# An antibody Fv against cysteine-rich CPCC

This site on the bacterial cysteine-rich CPCC protein posed a problem of mixed chemistry. Acidic side chains lay among leucines, aromatic rings and a glycine-rich loop, so a binder had to cover hydrophobic surface without stranding charges or backbone groups away from water.

Target sequence: MIKDRIACPCCGFLTLESYGHFDLCEVCFWEDDLLQRVQPDYGGGANVPCLNEARENFRAFGACEREALECVRPPIPEEKGFA

Starting Fv: VH: DVQLQESGPSLVKPSQTLSLTCSVTGDPRRVPQASWIRKFPGNRLEYMGYVNWLGSATYNPSLKSRISITRDTSKNQYYLDLNSVTTEDTATYYCANINGAYWGQGTLVTVSA VL: DIVLTQSPATLSVTPGNSVSLSCRASQSVSKRLHWYQQKSHESPRLLIKAAKMRMSGIPSRFSGSGSGTDFTLSINSVETEDFGMYFCQQSYSGLLTFGGGTKLEIK

Structure prediction before any mutation:
């Protein structure tokens, strides 16, 4: 059971177990690369887009990058917080 | 444009230290962290370890007693040292960036008396 | 350690036919399973990350599926350029590991 889920840096939903271990957000398909998290304009890490670009992509079309569009899913209620 | 290239000896004697260099050219800012991977005869791949952008290294536990991975940011180079080699260390050695998008061409190192 | 077992070790196929390559993990790796191709005299090439996300520039005949312990790389209508080695790699545990590989060869 995943307790204490933390927010994905890209989409903001509570999908990650911990930071800095390349944990995958299933909602937006962002991998939590510590370098890209601390340097949000750095592209070409675990994710091709930088974090700032990935955030814009998620807002625009629902994934961190277009290659992930068929891989993502909507957040579940637990990932939205205690709604 | 990013290029990685391994260099070093192609022949090393048993009990010696294997030392390889990975040189990054083109846009070295795209490779702030690097990994070493080797491919044995028979096509088996082994992840050896990596060094992050702060210079901290993580190693395969099976190699931890005899491996060192370091970097020199002023030269845009990464280094692999593998101590006390045996013929079982004969392999093609690759450097790569952390996400696997850029690889060197590989260098064959033979360990033989 | 997480062991990745790839099967079969060798697949002989006539171009135009479809194949599936298996990768089985000794414990769950969730979706953190990646597929690499290595052709003769070339470096490995990342095809698919995170079980099913095809990298930019990879032909649509390649697809990945699976989660947890059982993963499949499918190649629909194999082309002559596809022959070579295929490796799975997991990134779930702190130590990254590769599978033993599947050799795809012409029949």
């Amino acid at each position: 059971m995943i307790k204490d889920r933390i927010a994905c840096p890209c989409c903001g939903f509570l999908t990650l177990e911990s930071y800095g271990h390349f944990d995958l957000c299933e909602v937006c398909f962002w991998e939590d690369d510590l370098l890209q998290r601390v340097q949000p304009d750095y592209g070409g890490g675990a994710n091709v887009p930088c974090l700032n670009e990935a955030r814009e992509n998620f807002r625009a079309f629902g994934a961190c990058e277009r290659e992930a569009l068929e891989c993502v899913r909507p957040p579940i209620p637990e990932e939205k917080g205690f709604a | 444009d990013v290029q990685l290239q391994e260099s070093g000896p192609s022949l090393v004697k048993p009990s010696q230290t294997l030392s390889l260099t990975c040189s990054v050219t083109g846009d070295p800012r795209r490779v702030p962290q690097a990994s070493w991977i080797r491919k044995f005869p028979g096509n088996r791949l082994e992840y050896m370890g990596y060094v992050n952008w702060l210079g901290s290294a993580t190693y395969n536990p099976s190699l931890k007693s005899r491996i060192s991975i370091t970097r020199d940011t002023s030269k845009n180079q990464y280094y692999l040292d593998l101590n006390s080699v045996t013929t079982e260390d004969t392999a093609t050695y690759y450097c790569a960036n952390i996400n696997g998008a850029y690889w060197g061409q590989g260098t064959l190192v033979t360990v033989s008396a | 350690d997480i062991v990745l077992t790839q099967s079969p070790a060798t697949l002989s196929v006539t171009p135009g036919n479809s194949v599936s390559l298996s990768c089985r993990a000794s414990q769950s790796v969730s979706k953190r399973l990646h597929w690499y191709q290595q052709k003769s005299h070339e470096s490995p090439r990342l095809l698919i990350k995170a079980a099913k996300m095809r990298m930019s520039g990879i032909p649509s005949r390649f697809s990945g599926s699976g989660s947890g312990t059982d993963f499949t790389l499918s190649i629909n209508s194999v082309e002559t350029e596809d022959f070579g080695m295929y490796f799975c790699q997991q990134s779930y545990s702190g130590l990254l590991t590769f599978g033993g590989g599947t050799k795809l060869e012409i029949k």

All structures and outcomes were computed, with each effect judged by comparing modelled interfaces rather than by measurement. Residues are numbered sequentially along each chain, without an antibody numbering scheme.

## Heavy CDR3 and the light-chain contacts

The first mutant had lysine in place of heavy Asn99, which hydrogen-bonded to the backbone of target Gly45 and rested against Gly45 and Ala46. The binder was predicted to bind as before, and the start remained the working design. Lysine gave up Gly45, lay against target Phe22 and Ala46, and formed a salt bridge with Glu31, which perhaps repaid the lost hydrogen bond.

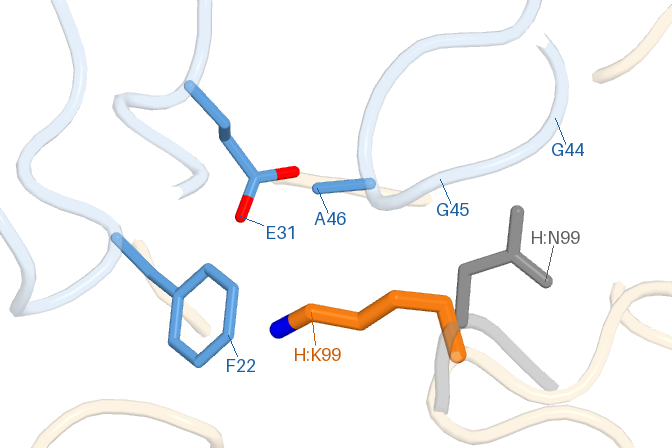
Lysine in place of heavy Asn99 near target Phe22, Glu31 and Gly45, with the old side chain gray, the new one orange and target residues blue. The close-ups each come from a single predicted structure, whose polar contacts are dashed; the text counts only contacts that most of the models share.

Proline in place of heavy Asn99 changed the same contact with the glycine-rich loop. This mutant seemed, in the model, to bind less strongly than the working design. Proline still met target Gly45 and Ala46 but could not donate a hydrogen bond, a plausible cost, and heavy Gln33 also lost its contact with target Leu35.

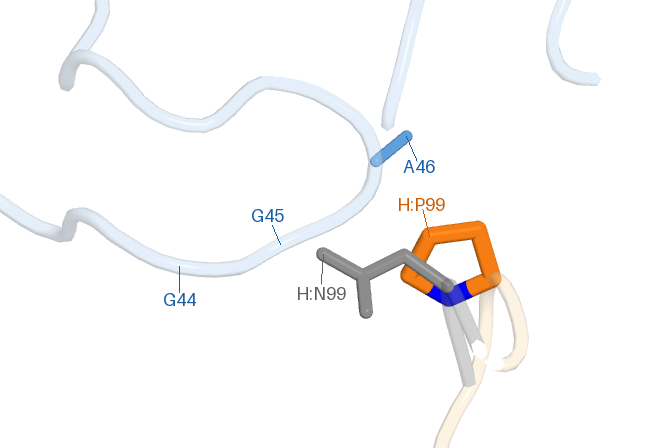
Proline in place of heavy Asn99, beside target Gly44, Gly45 and Ala46.

Arginine went in place of light Met53, which lay across target Phe29, Glu67, Ala68 and Cys71. The calculation suggested poorer binding. Arginine kept Phe29 and Cys71 and paired with target Glu65, but left Glu67 and Ala68. The salt bridge apparently could not replace methionine's broad nonpolar fit.

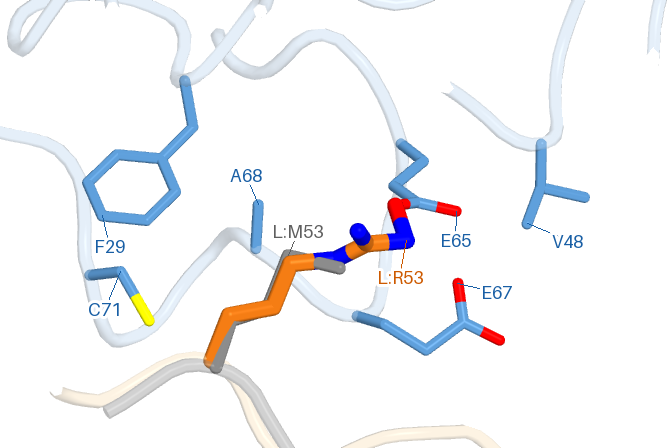
Arginine in place of light Met53, among target Phe29, Glu65, Glu67, Ala68 and Cys71.

With threonine in place of light Ser56, which only grazed target Glu67, predicted binding was steady. Threonine hydrogen-bonded to Glu67, but at the rim such a bond may do little more than replace one to water.

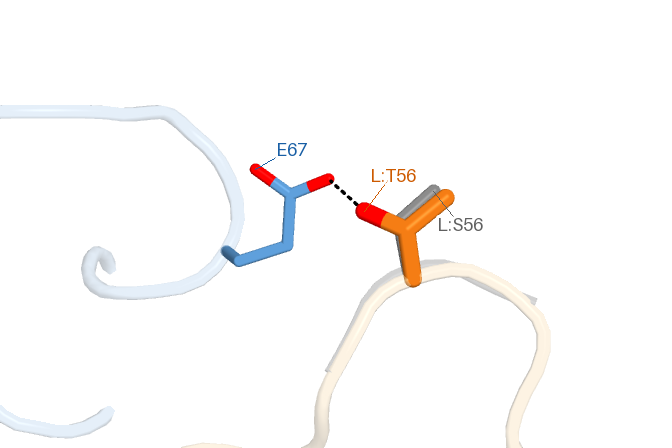
Threonine in place of light Ser56, near target Glu67.

The next mutant combined leucine in place of heavy Asn99, the partner of target Gly45, with arginine in place of light Lys31, which formed a salt bridge with target Glu26. Expected affinity was lower than for the working design. Leucine touched target Phe22 and Ala46 without the hydrogen bond, while arginine lay against Leu24 and Glu26 without the salt bridge. Either loss could have been responsible.

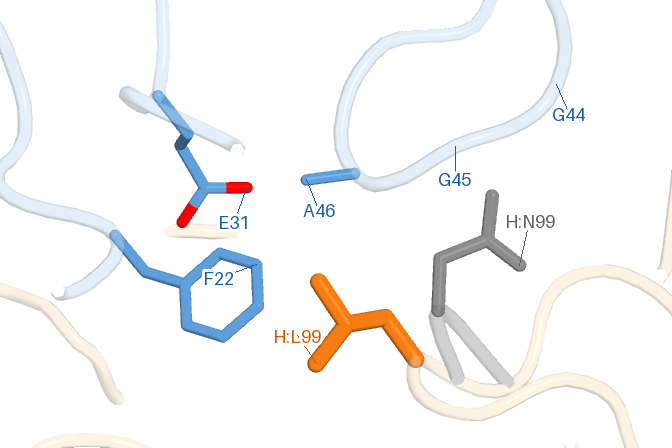
Leucine in place of heavy Asn99, near target Phe22, Glu31, Gly45 and Ala46.

Leucine in place of heavy Ile98, which brushed target Phe22, came with phenylalanine in place of light Lys49, a framework residue that paired with target Glu31 and hydrogen-bonded to the Ala46 backbone. The binder was expected to bind far more loosely. The complex could not be placed reliably. Phenylalanine can make neither of lysine's polar bonds, though this mutant did not separate the two mutations.

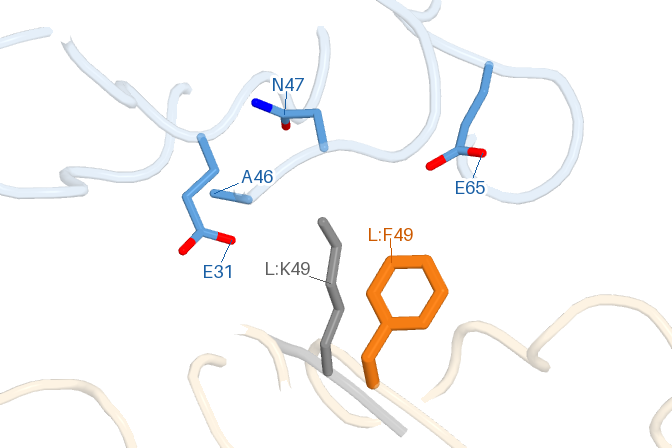
Phenylalanine in place of light Lys49, with target Glu31, Ala46, Asn47 and Glu65.

## Heavy CDR1 and the region around light CDR2

Phenylalanine went in place of heavy Pro32, which sat against target Leu35 and Tyr42. The modelled mutant seemed to bind less strongly. The ring lost Leu35 and only skimmed Tyr42, suggesting a poor fit between them. New contacts from heavy Arg29 to target Tyr42 and heavy Asn97 to the target Gly44 backbone evidently did not compensate.

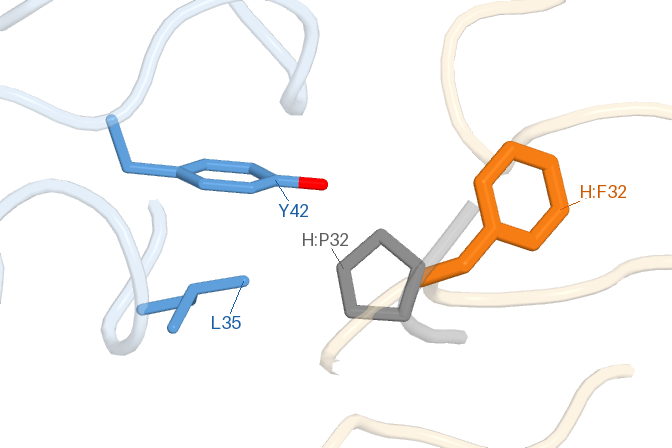
Phenylalanine in place of heavy Pro32, near target Leu35 and Tyr42.

Alanine in place of light Lys49 changed only the partner of target Glu31 and Ala46. The calculation suggested far poorer binding, and gave no dependable arrangement of the complex. Lysine's amine probably anchored the interface by satisfying an acid and a backbone carbonyl together. Its loss could also have accounted for the earlier double mutant.

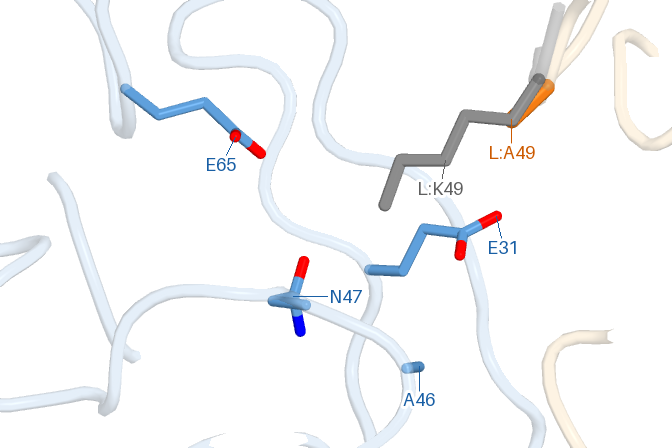
Alanine in place of light Lys49, with target Glu31, Ala46, Asn47 and Glu65.

For asparagine in place of light Arg54, which scarcely reached target Glu67, predicted binding held steady. Asparagine was similarly remote, so the positive charge had probably contributed little.

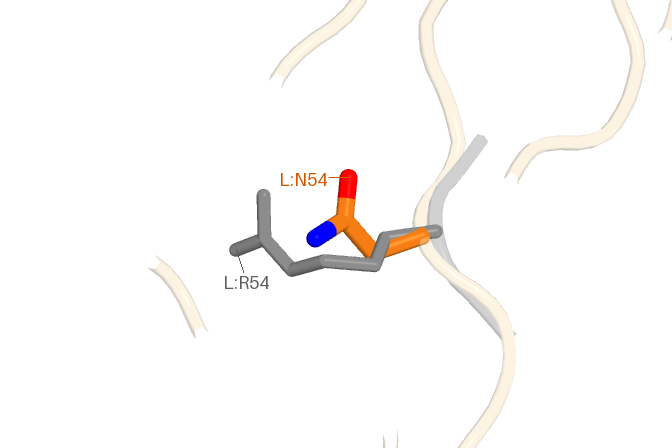
Asparagine in place of light Arg54, with no target residue near enough to draw.

Isoleucine went in place of light Ser56, at the fringe of target Glu67. Expected affinity was similar to that of the working design. Isoleucine leaned on Glu67, but like threonine's hydrogen bond, this peripheral contact appeared to add little.

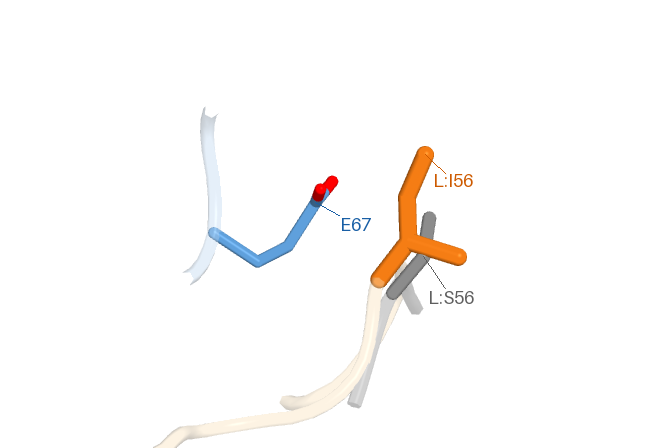
Isoleucine in place of light Ser56, near target Glu67.

## The target's Leu34 helix and Asp23 strand

Arginine went in place of heavy Trp53, whose ring covered target Leu34 and Leu35. The binder was predicted to bind more loosely. Its position on the target was too uncertain to read contacts from, but a charged group would plausibly be a poor cover for leucines. The working design was still the starting sequence.

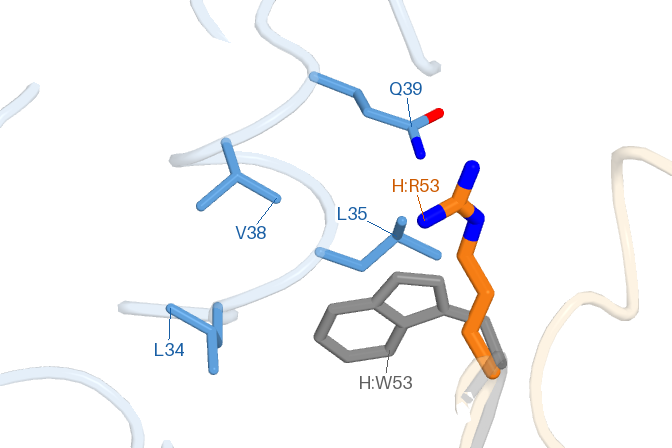
Arginine in place of heavy Trp53, overlaid on the earlier design's pose beside target Leu34, Leu35, Val38 and Gln39.

Phenylalanine went in place of light Arg32, which hydrogen-bonded to the target His21 backbone and lay against Asp23 in a salt bridge. The mutant seemed, by prediction, to bind less strongly. The ring met target Asp23 and Leu24 without polar bonds, while heavy Gln33 lost its packing against target Leu35 and light Lys31 its packing against target Glu26. A rigid nonpolar ring beside the acid may have unsettled the wider fit.

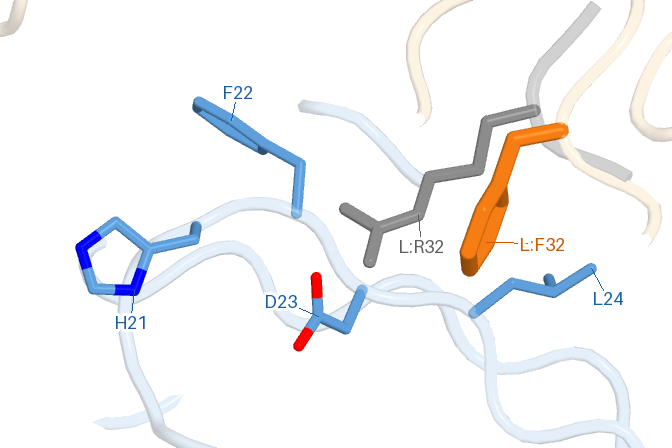
Phenylalanine in place of light Arg32, along target His21, Phe22, Asp23 and Leu24.

For phenylalanine in place of heavy Trp53, over target Leu34 and Leu35, the calculation suggested better binding. The smaller ring kept both leucines and added target Val38, probably because it settled more closely onto the helix. This mutant became the working design.

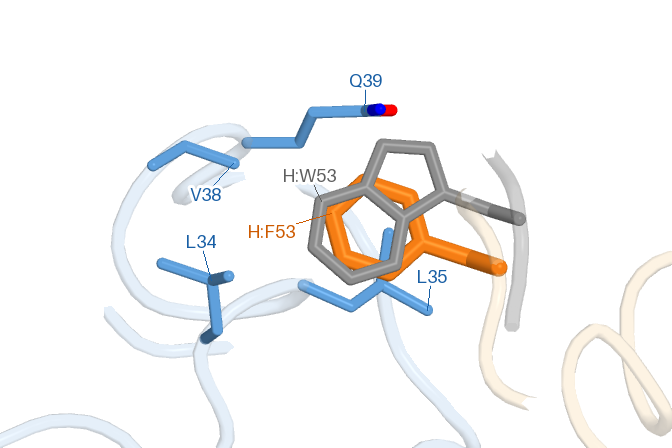
Phenylalanine in place of heavy Trp53, beside target Leu34, Leu35, Val38 and Gln39.

Glutamine went in place of light Arg32, which now hydrogen-bonded to the target His21 and Phe22 backbone, paired with Asp23 and touched Leu24. Predicted binding was steady, and arginine was retained. Glutamine kept only Leu24, which light Ala50 also reached. Arginine's polar bonds thus looked dispensable here, hinting that phenylalanine's trouble had been its own shape or chemistry.

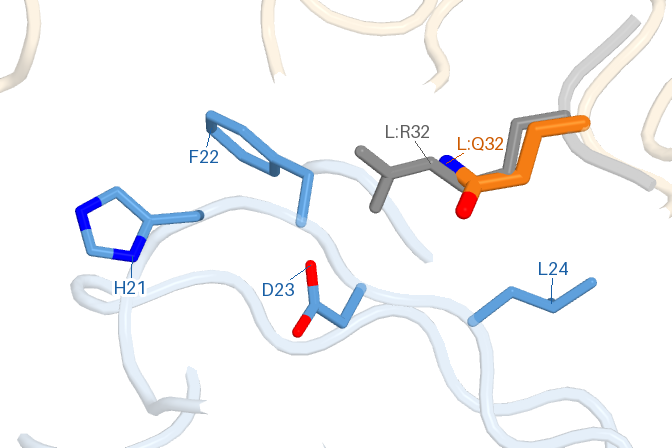
Glutamine in place of light Arg32, along target His21, Phe22, Asp23 and Leu24.

## The heavy CDR1 and light CDR2 loops

Valine went in place of heavy Gln33, which hydrogen-bonded to target Asp33 and rested on Leu35. Expected affinity was lower. Valine hardly reached Leu35, and the binder shifted. Heavy CDR1 gained contacts with target Gly43 and Glu53, but heavy Arg29 lost its backbone hydrogen bond to target Tyr42, and heavy Phe53 slid off target Leu34 and Val38. The short, branched side chain may have failed to hold the loop in position.

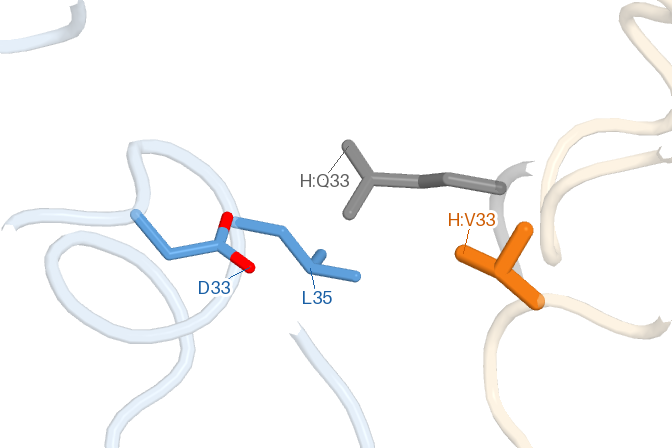
Valine in place of heavy Gln33, near target Asp33 and Leu35.

With glutamate in place of heavy Gln33, again facing target Asp33 and Leu35, the binder was expected to bind as before, and glutamine stayed. Glutamate brought a like charge close to Asp33, so the contacts did not explain the tolerance. Side-chain length may have mattered more than the hydrogen bond.

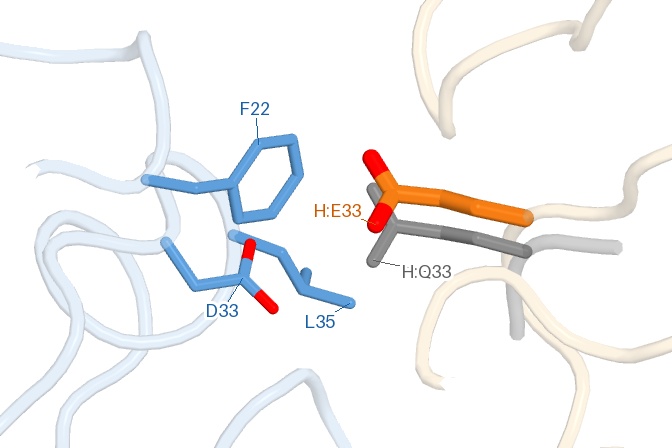
Glutamate in place of heavy Gln33, near target Phe22, Asp33 and Leu35.

Lysine went in place of heavy Pro32, against target Leu35 and Tyr42. The modelled mutant seemed to bind more strongly and became the working design. Lysine kept both contacts and hydrogen-bonded to target Gln39, while the heavy Arg30 backbone gained a hydrogen bond to target Tyr42. Unlike phenylalanine, its flexible stem could apparently follow the nonpolar surface and deliver a polar tip beyond it.

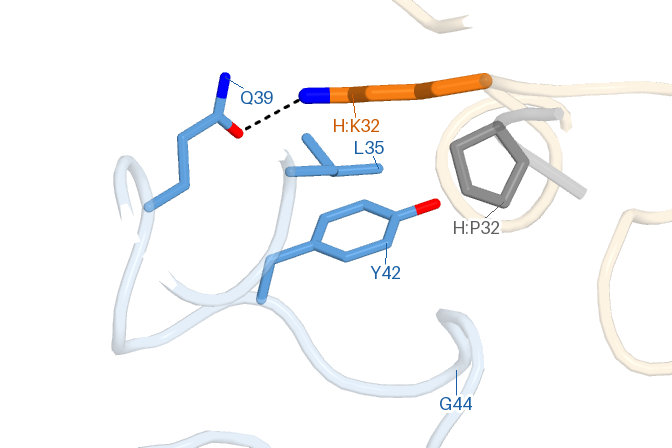
Lysine in place of heavy Pro32, among target Leu35, Gln39, Tyr42 and Gly44.

Lysine in place of heavy Arg29, whose backbone hydrogen-bonded to target Tyr42, came with leucine in place of light Lys52, which touched target Cys71 and hydrogen-bonded to the Glu70 backbone. The calculation suggested better binding, and both were kept. Heavy Lys29 preserved the backbone bond, while light Leu52 gave up Glu70 and covered target Phe29 and Cys71. Light Ser56 settled against target Glu67, and light Lys31 lost its packing on target Glu26 but kept the salt bridge. The added hydrophobic contact was a plausible cause, though neither mutation was tested alone.

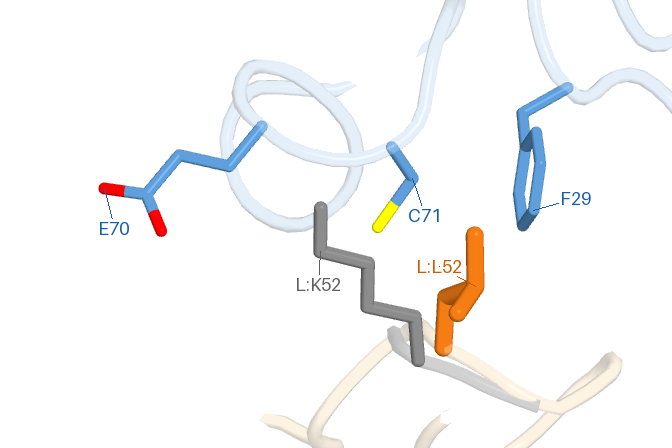
Leucine in place of light Lys52, near target Phe29, Glu70 and Cys71.

## What the target asked of a binder

The best design carried heavy Lys29, Lys32 and Phe53 with light Leu52. It was predicted to bind far better than the start, with a confidently modelled interface.

Final Fv: VH: DVQLQESGPSLVKPSQTLSLTCSVTGDPKRVKQASWIRKFPGNRLEYMGYVNFLGSATYNPSLKSRISITRDTSKNQYYLDLNSVTTEDTATYYCANINGAYWGQGTLVTVSA VL: DIVLTQSPATLSVTPGNSVSLSCRASQSVSKRLHWYQQKSHESPRLLIKAALMRMSGIPSRFSGSGSGTDFTLSINSVETEDFGMYFCQQSYSGLLTFGGGTKLEIK

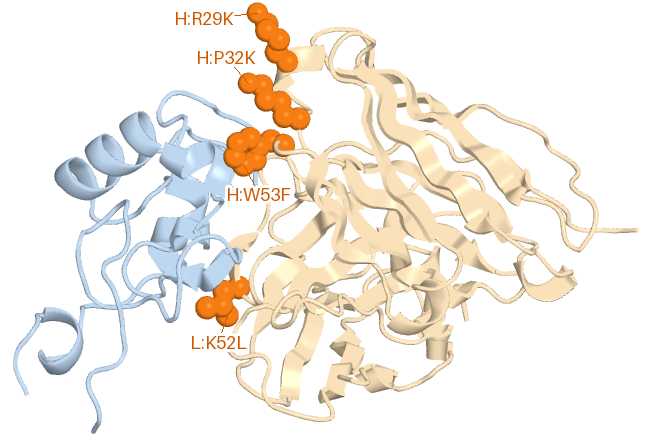
The final complex, with the target pale blue, the binder pale orange and side chains that differ from the start as orange spheres.

The predictions favored, above all, keeping light Lys49 against target Glu31 and the Ala46 backbone. They preferred nonpolar cover on the hydrophobic patches: a compact aromatic ring at heavy 53 for target Leu34, Leu35 and Val38, and methionine at light 53, perhaps helped by leucine at light 52, for target Phe29 and Cys71.

At heavy 32 they favored a flexible, polar-tipped chain reaching target Gln39, at heavy 33 one of glutamine's length, and at heavy 99 a donor for target Gly45 or Glu31. Light 32 accepted arginine or glutamine, and the changes tried at light 54 and 56 mattered little.

The predictions argued against removing the light Lys49 amine, and against arginine on either hydrophobic patch, phenylalanine at heavy or light 32, valine at heavy 33 and proline at heavy 99.